# A minibinder interface on a Leifsonia ESAT-6-like protein

The binder covers a long, mostly helical surface of an ESAT-6-like protein from Leifsonia. One helical stretch of the target presents leucines, valines, alanines and a glycine alongside charged residues, while another presents aromatic and polar side chains. A loop between them contributes a tryptophan. The 90-residue minibinder lies against this surface mainly through its helices 3 and 4.

Target sequence: MTEFRVDPDKLEELAGELRRRGERLSEGREVLAKAARGVAGKWSGGARDEFVAAHTRWDQDHRTQVEELAGAAAIAEAAAATYREVDRAVAEMFE

Starting binder sequence: SIKEMIKKLAAKLAKGELTEKEIEEAGKITKDKAIQLAEDLIEVLEEVAEKSGEGEDEKEVAKEFSVVMALASILTKAMAKEIIADVLSQ

Backbone model:
Amino acid sequence: MTEFRVDPDKLEELAGELRRRGERLSEGREVLAKAARGVAGKWSGGARDEFVAAHTRWDQDHRTQVEELAGAAAIAEAAAATYREVDRAVAEMFE
Amino acid sequence: SIKEMIKKLAAKLAKGELTEKEIEEAGKITKDKAIQLAEDLIEVLEEVAEKSGEGEDEKEVAKEFSVVMALASILTKAMAKEIIADVLSQ
């Protein structure tokens, strides 16, 4: 079994991929939200109330998921930065 | 197809029969296809909305629309979980 080794450049690569995937998710949200409003925009009364409730909940849920991807990316970026700092400090100990 | 999956899962959600396993599988199917998922959801929503032009009760059509939107929330969460797992497994 190969021993785990931290590679800060790999962590930043993973963070970048998470951010790119989050951008795709946001683009999908914007397209869907616009289309849904256009399709349901002629409704009123009870039908409109159903739309507003569903759209509001969906929008909040979706934004939360995009934030989770961004948070995971930020954690990976912070880990990379921390690892480089520790690695530098360790190197200085042997000088 | 993703559109056929959406219709099947929406019907199950409306009946209270959608399972966590089905949600997880949908997340795996869609993890790389966020735009396609959005486009197929739009097609399903448009088909539901057209029912009001066919004499369907507007309130009942809006409820069906709301079910598809609720499914969209469930799928977004499932997809996000699978995206994170996929990227971090590299």
């Amino acid at each position: 079994m190969t021993e785990f080794r931290v590679d800060p450049d790999k962590l930043e690569e993973l963070a970048g991929e998470l951010r790119r995937r989050g951008e795709r998710l946001s683009e999908g949200r914007e397209v869907l939200a616009k289309a849904a409003r256009g399709v349901a925009g002629k409704w009123s009364g009870g039908a409109r109330d159903e739309f507003v409730a569903a759209h509001t909940r969906w929008d909040q849920d979706h934004r939360t998921q995009v934030e989770e991807l961004a948070g995971a990316a930020a954690i990976a970026e912070a880990a990379a930065a921390t690892y480089r700092e520790v690695d530098r400090a360790v190197a200085e100990m042997f000088e | 197809s993703i559109k056929e999956m959406i219709k099947k899962l929406a019907a199950k959600l409306a009946k209270g029969e959608l399972t966590e396993k089905e949600i997880e599988e949908a997340g795996k199917i869609t993890k790389d296809k966020a735009i396609q998922l959005a486009e197929d959801l739009i097609e399903v929503l448009e088909e539901v909305a057209e029912k009001s032009g066919e004499g369907e009760d507007e309130k009942e059509v809006a409820k069906e629309f709301s079910v598809v939107m609720a499914l969209a929330s469930i799928l977004t969460k499932a997809m996000a979980k699978e995206i994170i797992a996929d990227v971090l497994s590299q």

All structures and effects on binding described here are inferred by computation, not measured. Each step makes a mutation in the reference, the best design up to that point, and is compared with it.

## Helix 3 and the aliphatic middle of the site

Step 1 mutates binder isoleucine 42 to alanine, and predicted affinity is much higher. Ile42 packs against target Val31, Leu32 and Ala35, which alanine only grazes. New contacts form elsewhere: binder Ala38 with target Val31, binder Leu45 with target Ala36, and binder Met69 with target His55, although binder Phe65 loses target Ala36. The branched isoleucine may hold the helices apart, so that trimming it lets its neighbours settle closer. This variant becomes the reference.

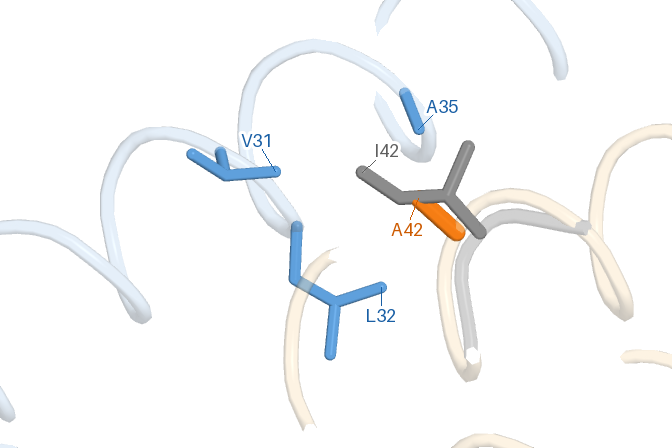
Binder isoleucine 42 (gray) to alanine (orange), with target Val31, Leu32 and Ala35 (blue). Here and below, any dashes link polar atoms that lie close in one sampled model; the text counts only contacts that most of the models share.

In step 2, binder leucine 45 to threonine has a negative predicted effect. Leucine rests on target Leu32 and Ala36, whereas threonine makes only faint contact with target Leu32 and Val39. Binder Ala42 and Glu46 pick up target Leu32 and Ala35, respectively, but binder Phe65 loses target Val39. A shorter, partly polar side chain probably covers this nonpolar patch less well. Leu45 stays.

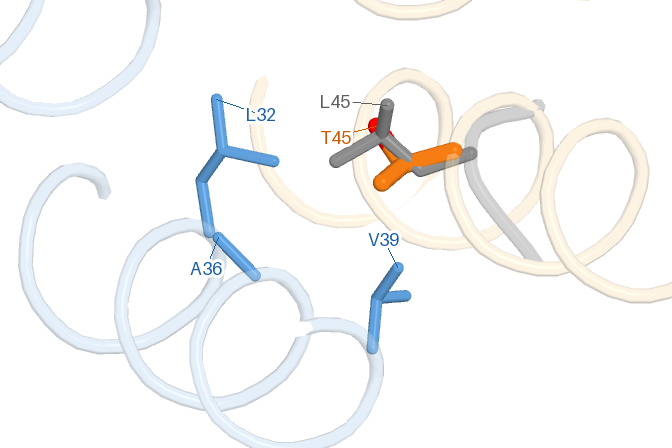
Binder leucine 45 to threonine, beside target Leu32, Ala36 and Val39.

Step 3 changes binder alanine 38 to isoleucine and gives much lower predicted affinity. Alanine sits over target Gly28 and Val31, and isoleucine additionally reaches target Leu32. Other contacts appear, including a hydrogen bond from binder Ser52 to target Trp43. However, binder Ala34 parts from target Arg24 and Leu25, and binder Ile35 from target Glu27. A glycine allows another helix to approach closely, and bulk opposite it likely levers the start of helix 3 away. The reference keeps Ala38.

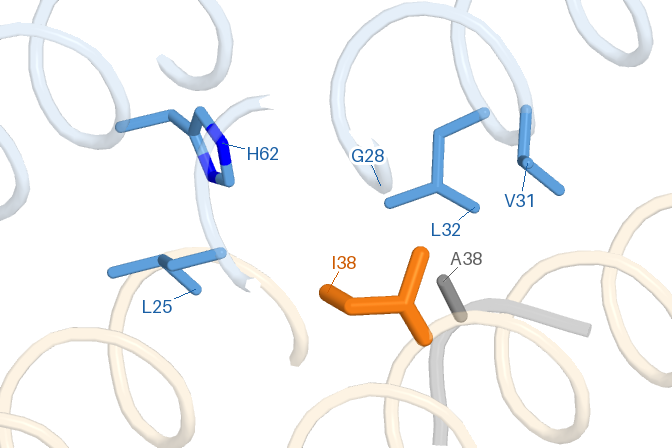
Binder alanine 38 to isoleucine, with target Gly28, Val31 and Leu32 among the residues shown.

## Around target Arg24 and Leu25

For binder isoleucine 83 to tyrosine, in step 4, the predicted effect is strongly negative. On helix 4, Ile83 lies against target Arg21 and Leu69. Tyrosine keeps both and adds target Leu25, but binder Ala34 loses that leucine, and the backbone hydrogen bond between binder Lys31 and target Arg21 disappears. The ring may crowd out the neighbouring part of the binder. The mutation is not kept.

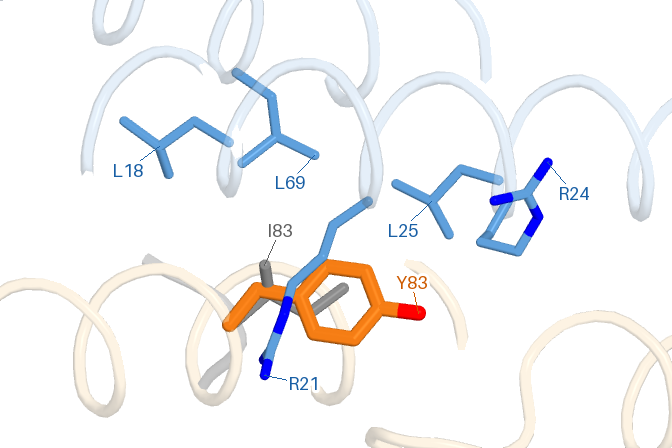
Binder isoleucine 83 to tyrosine, among target Leu18, Arg21, Arg24, Leu25 and Leu69.

Step 5 converts binder isoleucine 35 to histidine, and predicted affinity is lower. Isoleucine, on helix 3, leans on target Arg24 and Glu27, while histidine merely brushes target Val31. Binder Ala34 also loses target Leu25, and binder Leu45 loses target Ala36. Charged side chains have nonpolar stems, and isoleucine plausibly fits against these better than a polar ring does. Ile35 is retained.

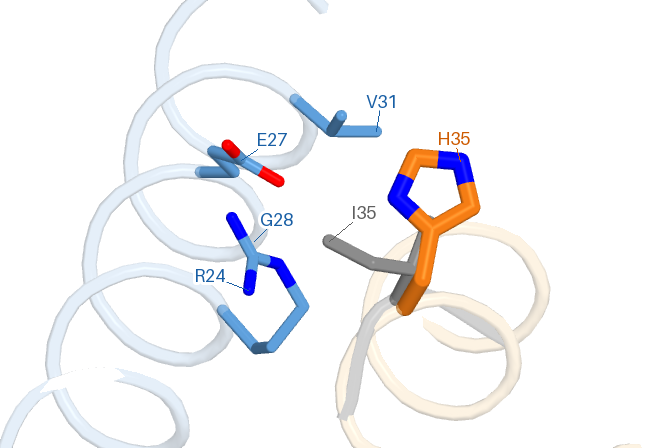
Binder isoleucine 35 to histidine, facing target Arg24, Glu27, Gly28 and Val31.

Binder alanine 80 to valine, in step 6, has a positive predicted effect. From helix 4, alanine reaches only target Gln65, whereas valine also meets target Leu25 and Leu69. Its extra methyl groups appear to fill spare hydrophobic space without displacing any neighbour. Val80 joins Ala42 in the reference.

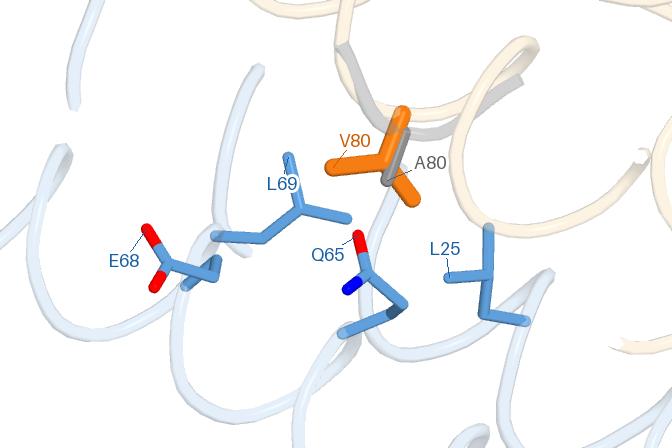
Binder alanine 80 to valine, with target Leu25, Gln65, Glu68 and Leu69.

## Along helix 4 and beside target Val31

Step 7, binder leucine 88 to isoleucine, leaves predicted affinity about the same. Near the end of helix 4, leucine skims target Leu14 and Leu18, and isoleucine has no persistent contact with the target. So light a contact presumably contributes little. The reference is unchanged.

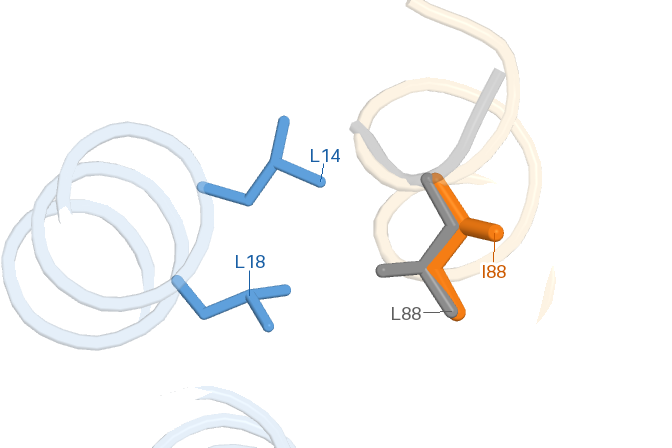
Binder leucine 88 to isoleucine, near target Leu14 and Leu18.

In step 8, the mutation is binder threonine 76 to asparagine, and the predicted effect is neutral. Both side chains sit against target His62 and Gln65, suggesting that either small polar residue suits this polar stretch opposite helix 4. Thr76 stays.

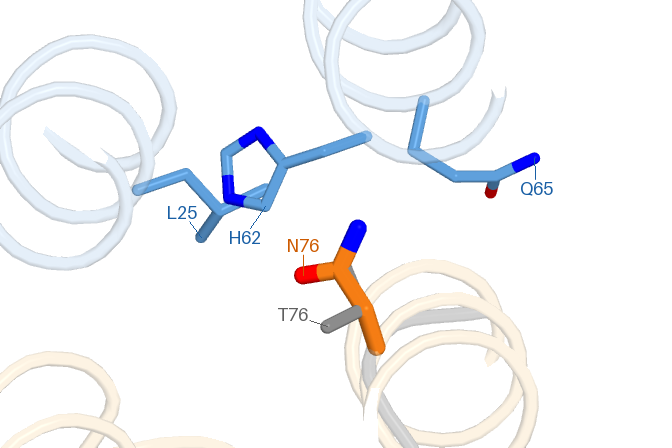
Binder threonine 76 to asparagine, with target Leu25, His62 and Gln65.

Changing binder serine 66 to threonine in step 9 makes little difference to predicted affinity. Serine, on helix 4, lies just within reach of target Glu50 and Ala54, while threonine packs more fully against that alanine. The added methyl group seems to bury too little surface to matter, and Ser66 is kept.

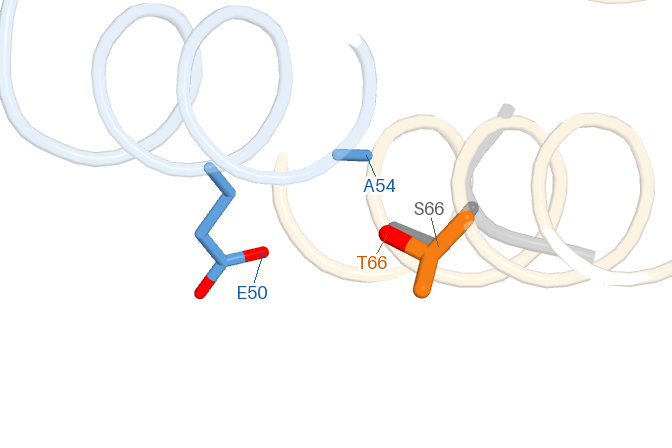
Binder serine 66 to threonine, opposite target Glu50 and Ala54.

Step 10 takes binder glutamate 39 to tryptophan, with essentially no predicted effect. Glutamate, on helix 3, hardly meets target Val31, whereas the indole lies against it. Meanwhile, binder Ala34 loses target Leu25, and the salt bridge from binder Asp86 to target Arg21 breaks. The gain and losses may offset each other. The mutation is not carried forward.

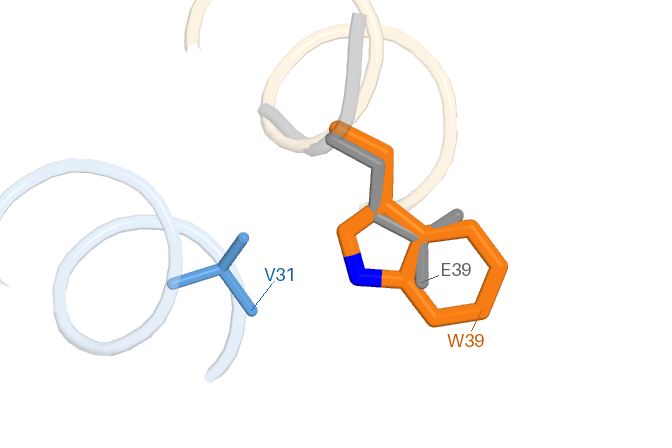
Binder glutamate 39 to tryptophan, beside target Val31.

With binder aspartate 86 to tryptophan, in step 11, predicted affinity is roughly unchanged. This helix 4 position trades its salt bridge with target Arg21 for packing against target Leu14 and Glu17. Among several other shifts, binder Lys31 comes near the like charge of target Arg21, and binder Val80 and Val87 lose target Leu25 and Glu17, respectively. The new packing may simply repay these costs. Asp86 remains.

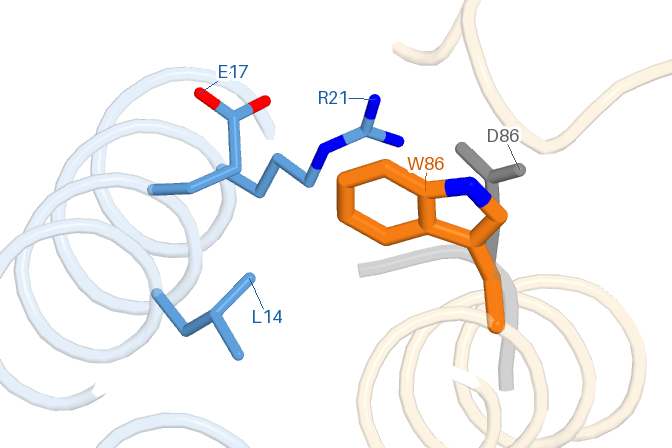
Binder aspartate 86 to tryptophan, with target Leu14, Glu17 and Arg21.

Step 12 mutates binder glutamate 39 to methionine, and the predicted effect is negligible. Either residue makes only glancing contact with target Val31. Together with the tryptophan variant, this suggests a peripheral position where charge and size matter little. The reference keeps Glu39.

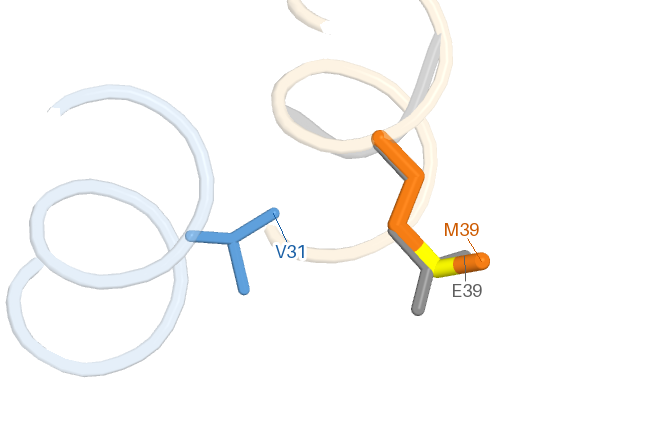
Binder glutamate 39 to methionine, beside target Val31.

## The target helix from Glu27 to Ala36

In step 13, binder leucine 45 to arginine lowers predicted affinity. Arginine preserves leucine's packing against target Leu32 and Ala36 and adds a hydrogen bond to the backbone of that leucine. Binder Glu46 gains a salt bridge with target Lys42, while binder Asp86 loses its bridge with target Arg21. These contacts alone do not explain the decline. Since threonine is also unfavorable here, a reasonable inference is that burying a polar group in this patch is costly. Leu45 is retained.

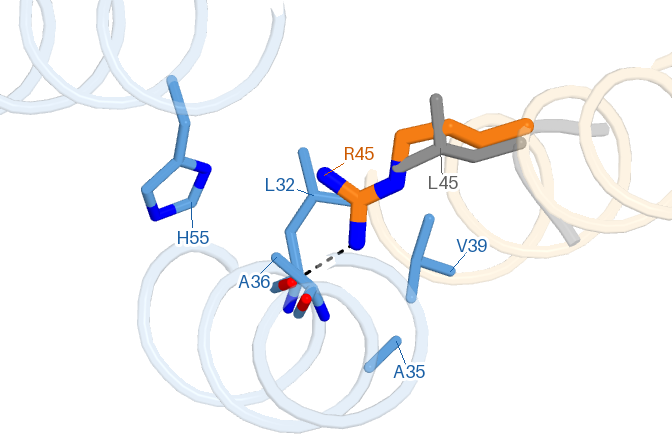
Binder leucine 45 to arginine, among target Leu32, Ala35, Ala36, Val39 and His55.

Step 14 changes binder isoleucine 35 to glutamate, for a negative predicted effect. In the current reference, isoleucine rests on target Glu27, but glutamate finds no lasting partner. Binder Ala34 also loses target Arg24 and Leu25, and binder Thr76 loses target His62. Repulsion from target Glu27 may contribute, although lost nonpolar packing would account for both this variant and the histidine one. Ile35 stays.

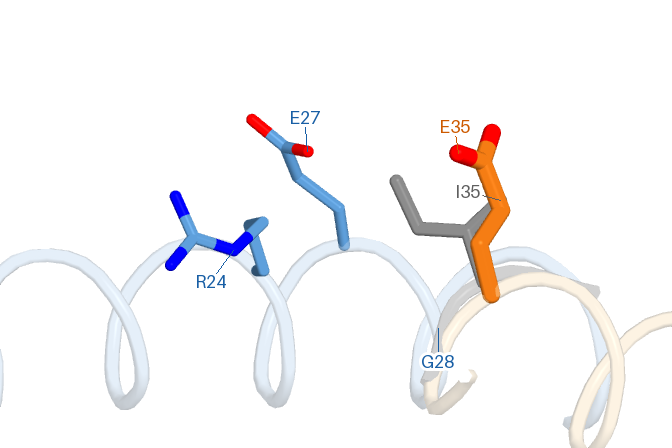
Binder isoleucine 35 to glutamate, facing target Arg24, Glu27 and Gly28.

## The aromatic patch and polar residues opposite helix 4

Binder phenylalanine 65 to alanine, in step 15, gives higher predicted affinity. Phenylalanine contacts target Val39 and Phe51, whereas alanine sits against target Trp43 and Phe51. With the ring gone, binder Leu45 gains contacts with target Ala35, Val39 and Phe51. The target already supplies large aromatic groups here, and a small binder residue probably leaves room for the leucine to pack more fully. Ala65 enters the reference.

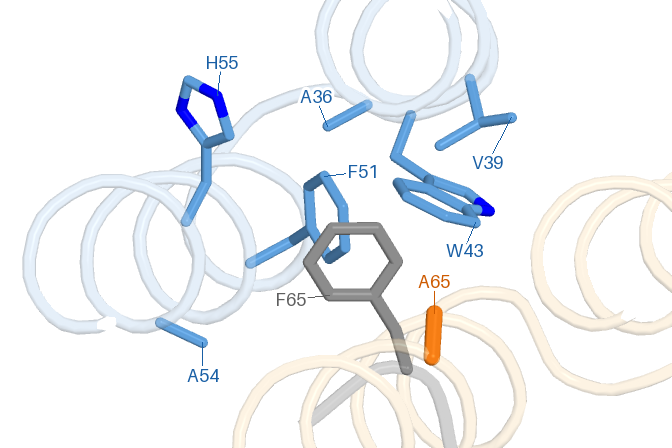
Binder phenylalanine 65 to alanine, with target Val39, Trp43 and Phe51 among the residues shown.

Step 16, binder lysine 77 to glutamine, has no appreciable predicted effect. Lysine lies along target Asp61 and Gln65. Glutamine keeps only the latter, and binder Thr76 loses target His62. Neither the positive charge nor these lost contacts appear decisive. Lys77 is kept.

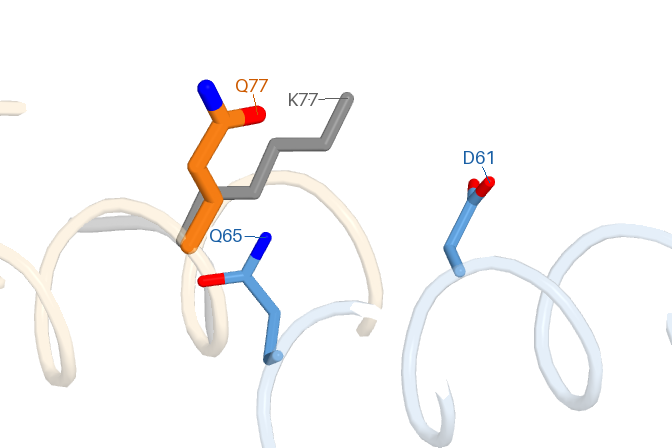
Binder lysine 77 to glutamine, near target Asp61 and Gln65.

In step 17, binder lysine 63 to tyrosine leaves predicted affinity much as it is. Lysine scarcely reaches target Glu50, while tyrosine packs against it. Laying a ring on a charged, probably exposed side chain may offer little benefit. The reference retains Lys63.

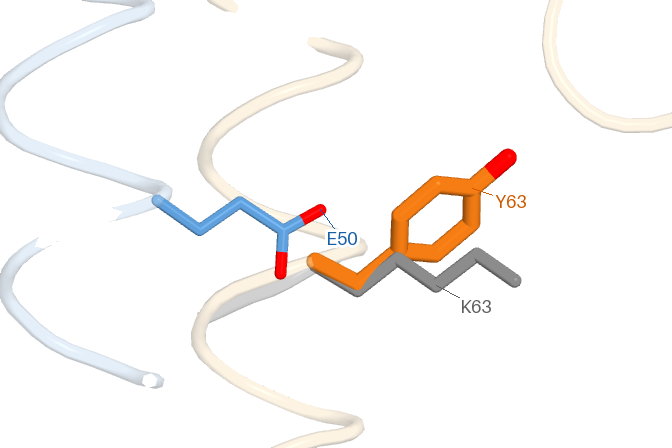
Binder lysine 63 to tyrosine, beside target Glu50.

## The whole interface

The best design in the series combines binder isoleucine 42 to alanine, alanine 80 to valine and phenylalanine 65 to alanine. Its predicted affinity is much higher than that of the starting design, and its interface is modelled with confidence.

Final binder sequence: SIKEMIKKLAAKLAKGELTEKEIEEAGKITKDKAIQLAEDLAEVLEEVAEKSGEGEDEKEVAKEASVVMALASILTKAMVKEIIADVLSQ

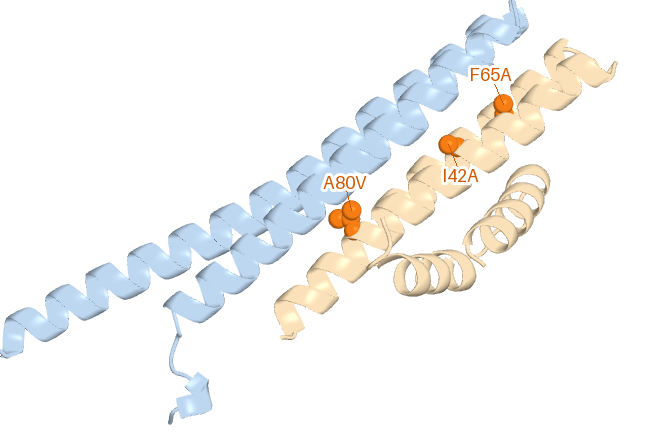
The final complex, with the target in pale blue, the binder in pale orange and the side chains that differ from the start as orange spheres.

The predictions favor a binder whose helices can lie close to this target. That means alanine at binder position 38, over target Gly28, at position 42, against target Leu32, and at position 65, against target Trp43 and Phe51. Around these, they favor medium-sized aliphatic side chains: binder Ile35 on target Arg24 and Glu27, binder Leu45 among target Ala35, Ala36, Val39 and Phe51, binder Val80 between target Leu25 and Leu69, and binder Ile83 along target Arg21.

In the final model, binder Met69 also packs broadly around target Phe51 and Trp58, and binder Val87 covers target Leu14 and Leu18. Binder Asp32 forms a salt bridge with target Arg21, and binder Ser52 and Ser73 form hydrogen bonds with target Trp43 and Asp61, respectively. No step tests these binder residues. The substitutions tried at binder positions 39, 63, 66, 76, 77, 86 and 88 leave predicted affinity about the same.

The predictions disfavor bulk at binder positions 38, 42 and 65, a large ring at 83, and polar or charged replacements at 35 and 45. Extra contacts from a single side chain are a poor guide, and the predictions tend to favor the residue that also lets its neighbours reach the target.